# Mutating a minibinder against a PPOX class oxidoreductase

A tryptophan on a surface loop marks this site on the PPOX class F420-dependent oxidoreductase from Catellatospora. The site also includes a tyrosine, nonpolar side chains and several arginines. The binder is a helical minibinder of 64 residues.

Target sequence: MPTVADLEFGNYLLVTTFRKDGRAVPTPVWAVRDGADIYVWTVTDSGKVKRLRRSSKVTISDCDVRGKVTGPTIPARARLLGPDETAAVRHLLIKKYGLLGRLTLWGSRIRRGLDGTIGVRITDPAA

Starting binder: MEEKIIIKIFKILFKILEELKKIVDESGNEEAKKKYEFLEQLVFSLYQIFFEDYYEKYVEEENQ

Predicted complex (target, then binder):
Amino acid sequence: MPTVADLEFGNYLLVTTFRKDGRAVPTPVWAVRDGADIYVWTVTDSGKVKRLRRSSKVTISDCDVRGKVTGPTIPARARLLGPDETAAVRHLLIKKYGLLGRLTLWGSRIRRGLDGTIGVRITDPAA
Amino acid sequence: MEEKIIIKIFKILFKILEELKKIVDESGNEEAKKKYEFLEQLVFSLYQIFFEDYYEKYVEEENQ
């Protein structure tokens, strides 16, 4: 099984968070590798962020545009980022996704405001 | 409601992408593959702006 540092993925990552009762909630997202870690950008007022505030435990996998898993599913830890780190993630998205990344960030900013989206740092689980 | 309509629209869009991908892959046409990939990313961009808020809300309710 690969680690977060080794996981290969394309344009989409399936991030699975868990409800309080343990039920899995998979969500396909744009994601960017930076070194050993993977960074995700998502909506602050969302179920996945609510679940991450309670628990950093997630699984991740490569997926297609519809969220169909296309590789191994591995355990990971996800940490919500503050504003400065989130700004860095937006730059990473622009580098990976180009013009569509820029349009998505601007469209979401118009719809939700700057604080309406948040970065997430995905790392290997703690020992 | 408007939220249910948005969900139906994106379900249709994703199905269209799936069928189009089959045609493009069978064609072997590299230019068509590049255009398909752009369209796929555009649909996902719209999903992230408009649909992500609604997806968890409605998918969770339908699975009960």

The binder's second helix runs across target W30, while its first helix reaches target V65 and R66. All structures and outcomes here are computed, not measured. Each trial mutates the running best, initially the starting binder.

## Trial 1: F14->E/L42->F/F44->L/D53->A

Problem. Binder F14 touches target V65 and R66, L42 grazes target L100, F44 nestles among target Y12, P28, V29, W30 and V65, and D53 pairs with target R112. True or false: these mutations would favor binding.

Solution. False; they are predicted to disfavor it. The variant cannot be placed reliably. Lost aromatic packing is a plausible cause, but no mutation is isolated.

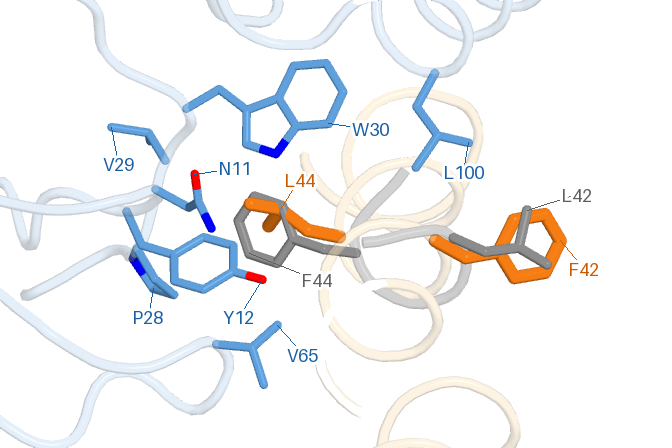
F44->L/L42->F near target Y12, W30 and L100, with old side chains gray, new ones orange and target residues blue. Only one of the repeated predictions is pictured each time, with dashes for its possible hydrogen bonds; a bond that most other predictions lack is treated as absent in the text.

## Trial 2: D53->A

Problem. Binder D53, on the second helix, forms a salt bridge with target R112. Rate D53->A as a modification to binding.

Solution. Neutral, by prediction, and it is not kept. Alanine makes no lasting contact, so the bridge seems dispensable, perhaps because water competes for both charges.

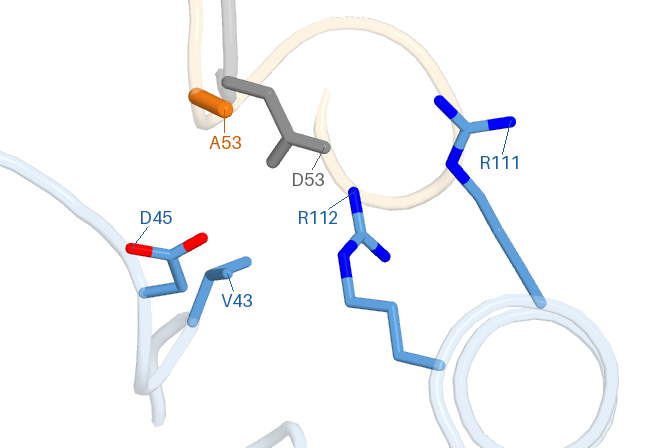
D53->A near target R111 and R112.

## Trial 3: E40->F/E56->W

Problem. Binder E40 hydrogen-bonds to target Y12 and touches V65, while binder E56 pairs with target R51. With aromatics at both positions, is binding tightened or loosened?

Solution. Greatly loosened, by the look of the model. No dependable bound arrangement emerges. The rings probably cannot replace the glutamates' polar interactions, though either mutation could be responsible.

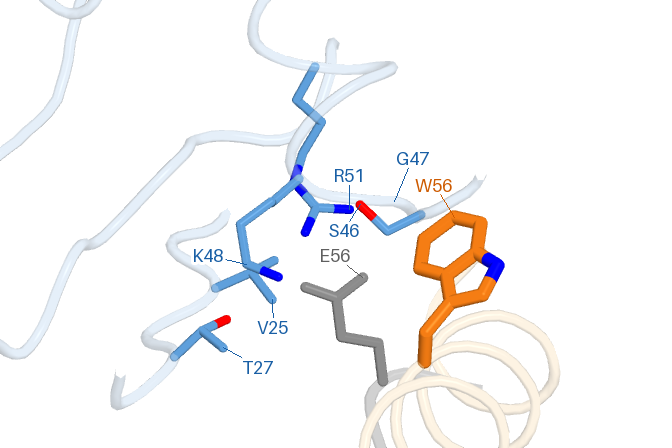
E56->W, laid onto the earlier design's pose, near target K48 and R51.

## Trial 4: I49->Y

Problem. Binder I49 rests against target T104 and G107, and its backbone hydrogen-bonds to target R111 and R112. Consider I49->Y. Does it raise, lower or preserve binding?

Solution. It preserves predicted binding, and isoleucine stays. Tyrosine trades contact with target T104 for R111 and retains the backbone bonds, which may explain the tolerance.

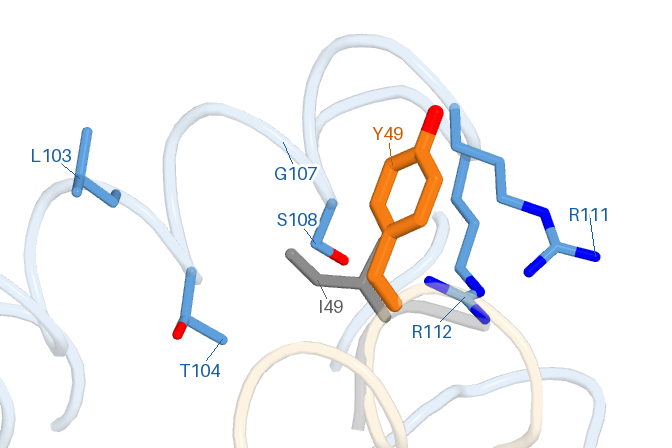
I49->Y near target T104, G107 and R111.

## Trial 5: F14->Y/E18->Q/F44->L/Q48->K

Problem. Binder F14 and E18 meet target R66, the latter through a salt bridge. Binder F44 lies against target Y12 and W30, and Q48 against target W30 and W41. Sort these mutations, together, into a bin: stronger binder, weaker binder or no change.

Solution. Weaker binder, as computed, with its placement uncertain. Removing the ring at 44 or putting a charge beside the tryptophans could each be costly.

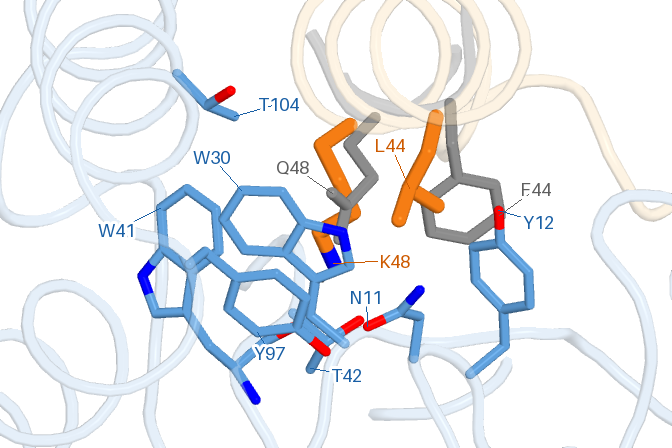
Q48->K/F44->L near target Y12, W30 and W41.

## Trial 6: E37->K/Q48->L/D53->E/E56->D

Problem. Binder E37 has no stable partner, Q48 touches target W30 and W41, and D53 and E56 pair with target R112 and R51 respectively. Do these mutations make a weaker binder?

Solution. No, a stronger one is predicted, and it becomes the running best. Binder L48 keeps both tryptophans, adding contact with target T104 and a backbone bond to R112. Binder E53 reaches both target R111 and R112, D56 retains its bridge, and K37 stays free. Leucine's nonpolar fit and glutamate's longer reach may outweigh the loss of binder Q41's hydrogen bonds, but the credit cannot be divided.

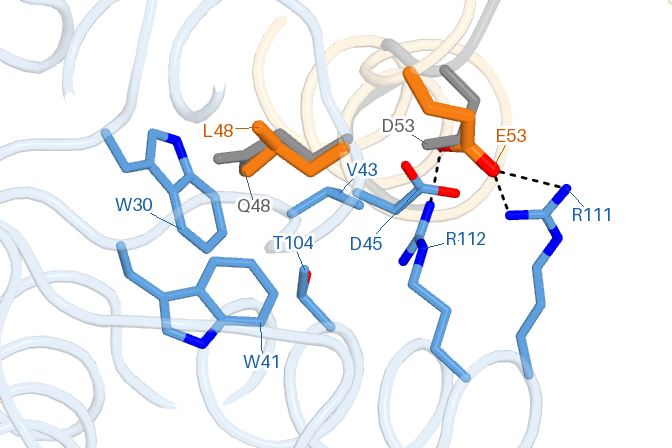
Q48->L/D53->E near target W30, W41, R111 and R112.

## Trial 7: E18->R/L48->F/E52->L/Y58->H

Problem. Binder E18 pairs with target R66, L48 sits against the target tryptophans, E52 bonds to target T42 and K48, and Y58 has no regular contact. True or false: these mutations would favor binding.

Solution. False; they strongly disfavor predicted binding. Binder R18 faces a like charge in target R66, F48 leaves target W30 for T42 and T117, L52 only brushes its neighbors, and H58 remains free. Repulsion and lost polar bonds probably contribute.

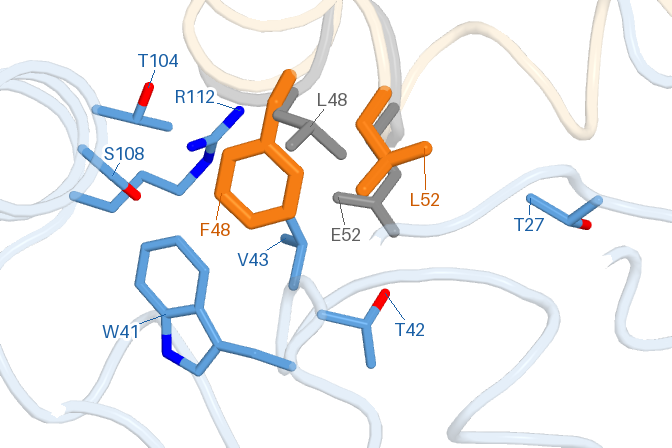
L48->F/E52->L near target W41, T42 and T104.

## Trial 8: E40->A/S45->E/L48->I/E53->R

Problem. Binder E40 and S45 hydrogen-bond to target Y12 and T104 respectively. Binder L48 meets the target tryptophans, and E53 bridges target R111 and R112. Rate this set of mutations.

Solution. Very harmful, the prediction suggests. Without a trustworthy placement, the new contacts are unknown. Lost hydrogen bonds and a positive charge facing arginines are reasonable suspects.

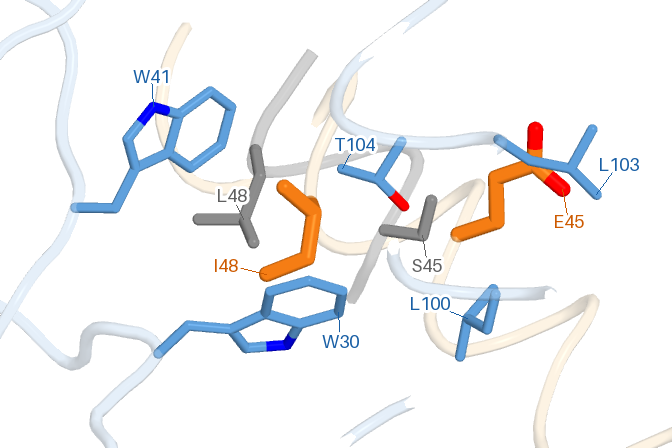
L48->I/S45->E near target W30, W41 and T104.

## Trial 9: N29->S

Problem. Binder N29 lies in the loop between the helices, with no persistent target contact. With N29->S, is binding tightened or loosened?

Solution. Seemingly neither, as modelled, so asparagine stays. Serine also leaves the target alone, which likely explains the result.

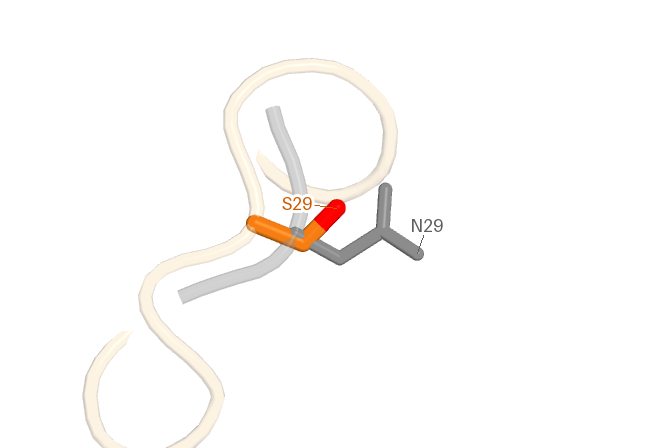
N29->S, with no target residue close enough to draw.

## Trial 10: F14->W/E40->R/F50->N/Y58->G

Problem. Binder F14 touches target R66, E40 bonds to target Y12, F50 leans on target R111, and Y58 lacks a steady partner. Do these mutations raise, lower or preserve binding?

Solution. They sharply lower expected binding, and the complex is too uncertain to read. Arginine may disrupt the bond to target Y12, while glycine may destabilize the binder's helix.

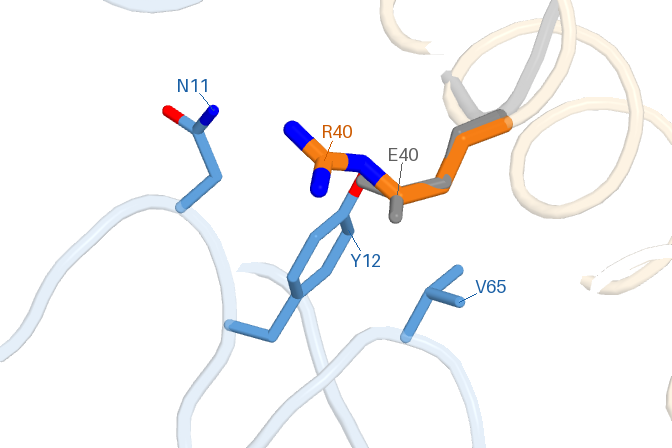
E40->R near target N11, Y12 and V65.

## Trial 11: M1->N/F51->A

Problem. Neither binder M1, at the chain's start, nor F51, on the second helix, consistently touches the target. Sort this pair: stronger binder, weaker binder or no change.

Solution. Stronger binder, by prediction, and both mutations are carried forward. Neither new residue engages the target, so their own contacts do not explain the gain. Elsewhere, binder S45, E53 and K57 gain contact with target W30, V43 and D45 respectively, while some other packing is lost. The helix may settle differently.

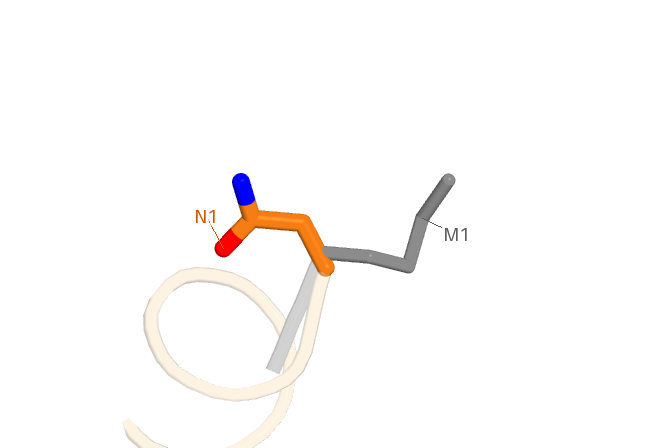
M1->N, with no target residue close enough to draw.

## Trial 12: D56->S

Problem. Binder D56 now forms salt bridges with target K48 and R51 and hydrogen-bonds to the backbone of target G47 and K48. Does D56->S make a weaker binder?

Solution. No, predicted binding is about unchanged, and aspartate stays. Serine touches target S46 and keeps the bond to G47, suggesting that a small polar group suffices.

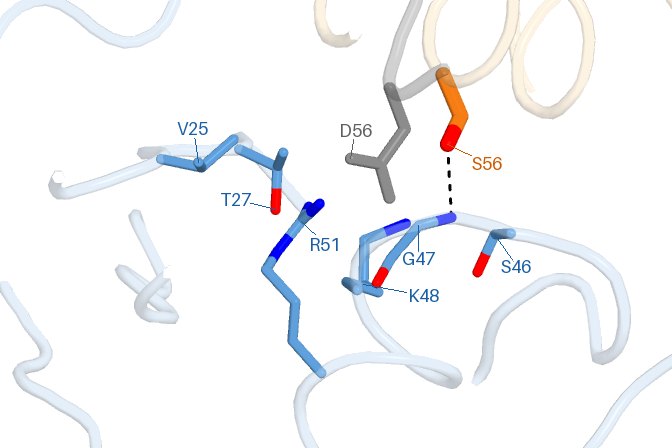
D56->S near target S46, G47, K48 and R51.

## Trial 13: F44->M/S45->Y

Problem. Binder F44 occupies the patch around target Y12 and W30, while binder S45 touches target W30 and bonds to T104. True or false: this pair would favor binding.

Solution. False; it is expected to disfavor binding greatly. No convincing bound position is found. Methionine lacks a flat ring, and tyrosine may crowd the space that serine fits.

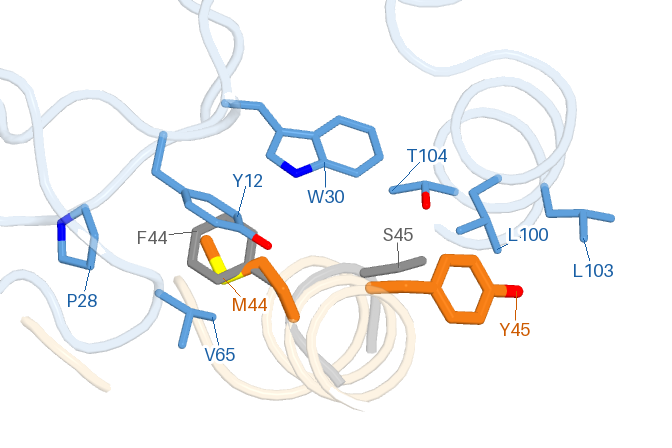
F44->M/S45->Y near target Y12, W30 and T104.

## Trial 14: F44->E

Problem. Binder F44 contacts target Y12, P28, V29, W30 and V65. Rate F44->E as a modification to binding.

Solution. Very harmful, according to the prediction. Glutamate hydrogen-bonds to target Y12 and touches V65, but abandons P28, V29 and W30. Binder E40 also loses its hold on target Y12. This largely nonpolar patch appears to need a ring, consistent with the setbacks in trials containing leucine or methionine here.

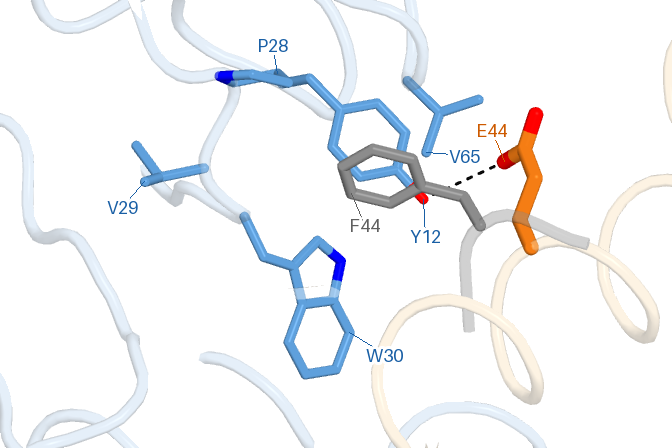
F44->E among target Y12, P28, V29, W30 and V65.

## Trial 15: E52->N

Problem. Binder E52 hydrogen-bonds to target T42 and forms a salt bridge with target K48. With E52->N, is binding tightened or loosened?

Solution. Loosened, by the look of the prediction. Asparagine touches target V43 and hydrogen-bonds to K48, but the charge pair and the bond to T42 disappear. Both length and negative charge probably matter.

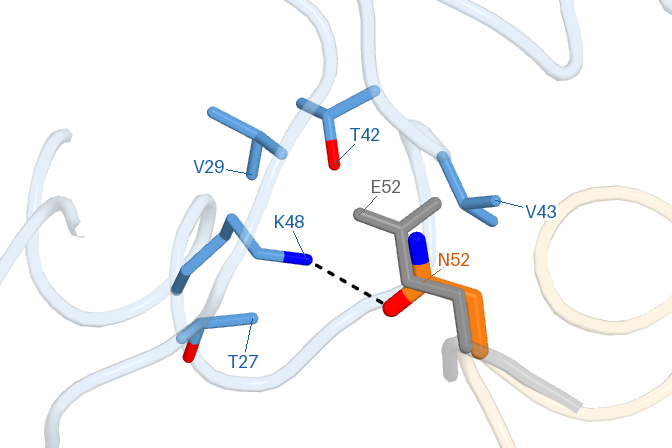
E52->N near target T42, V43 and K48.

## Trial 16: I49->P/E61->K

Problem. Binder I49 lies against target T104 and G107, with backbone bonds to R111 and R112. Binder E61 skims target R19. Does this pair raise, lower or preserve binding?

Solution. It lowers computed binding substantially. The binder shifts, P49 keeps only the bond to target R112, and K61 has no lasting contact. Binder S45 and L48 both lose target T104. Proline probably distorts the helix, though it is not tested alone.

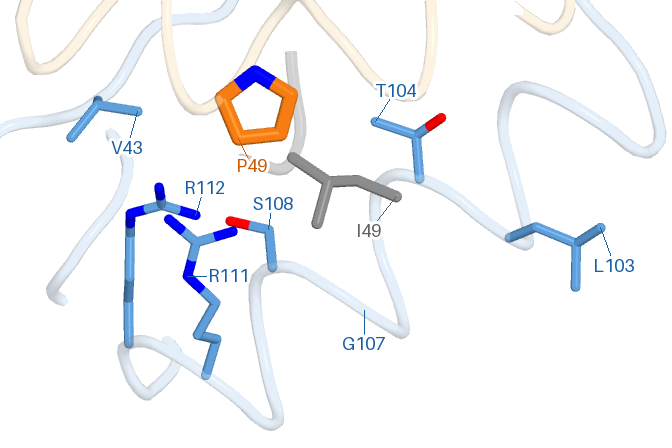
I49->P near target T104, G107, R111 and R112.

## Trial 17: Y54->D

Problem. Binder Y54, on the second helix, hydrogen-bonds to target R111. Sort Y54->D: stronger binder, weaker binder or no change.

Solution. Stronger binder, as modelled, and it becomes the running best. Aspartate has no stable target contact, and binder F50 loses target R111. However, binder E52, V59 and E60 gain packing against target T42, P26 and V25 respectively. The benefit may be indirect, through helix seating or added negative charge near a positive surface.

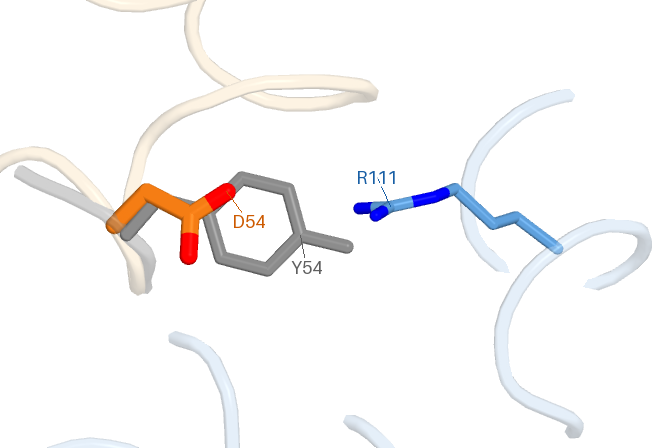
Y54->D near target R111.

## What the target wants

The overall best carries M1->N/E37->K/Q48->L/F51->A/D53->E/Y54->D/E56->D and is predicted to bind far better than the start, with a confidently modelled interface.

Final binder: NEEKIIIKIFKILFKILEELKKIVDESGNEEAKKKYKFLEQLVFSLYLIFAEEDYDKYVEEENQ

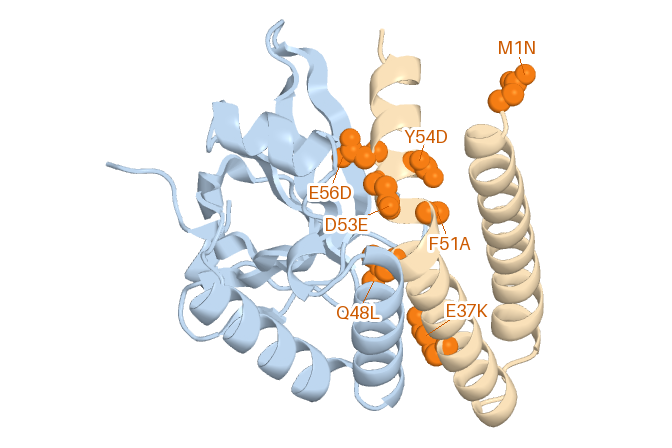
The final complex, with the target pale blue, the binder pale orange and side chains that differ from the start as orange spheres.

The predictions favor an unbroken helix with a nonpolar center: phenylalanine at binder 44 against target Y12 and W30, leucine at 48 against target W30 and W41, and isoleucine or tyrosine at 49. They also favor retaining binder E40 and a small polar S45, although the evidence for 40, 45 and 48 comes only from combined mutations.

Farther along, they favor acidic side chains near the target's positive charges, most clearly binder E52 reaching target T42 and K48. Binder 53 and 56 are more forgiving, tolerating alanine and serine respectively, and aspartate is favored over tyrosine at 54.

The clearest things to avoid, by prediction, are glutamate at binder 44 and a shorter, neutral residue at 52. Combined mutations also caution against arginine at binder 18, 40 or 53, a bulky residue at 45, and proline or glycine within the binding helix.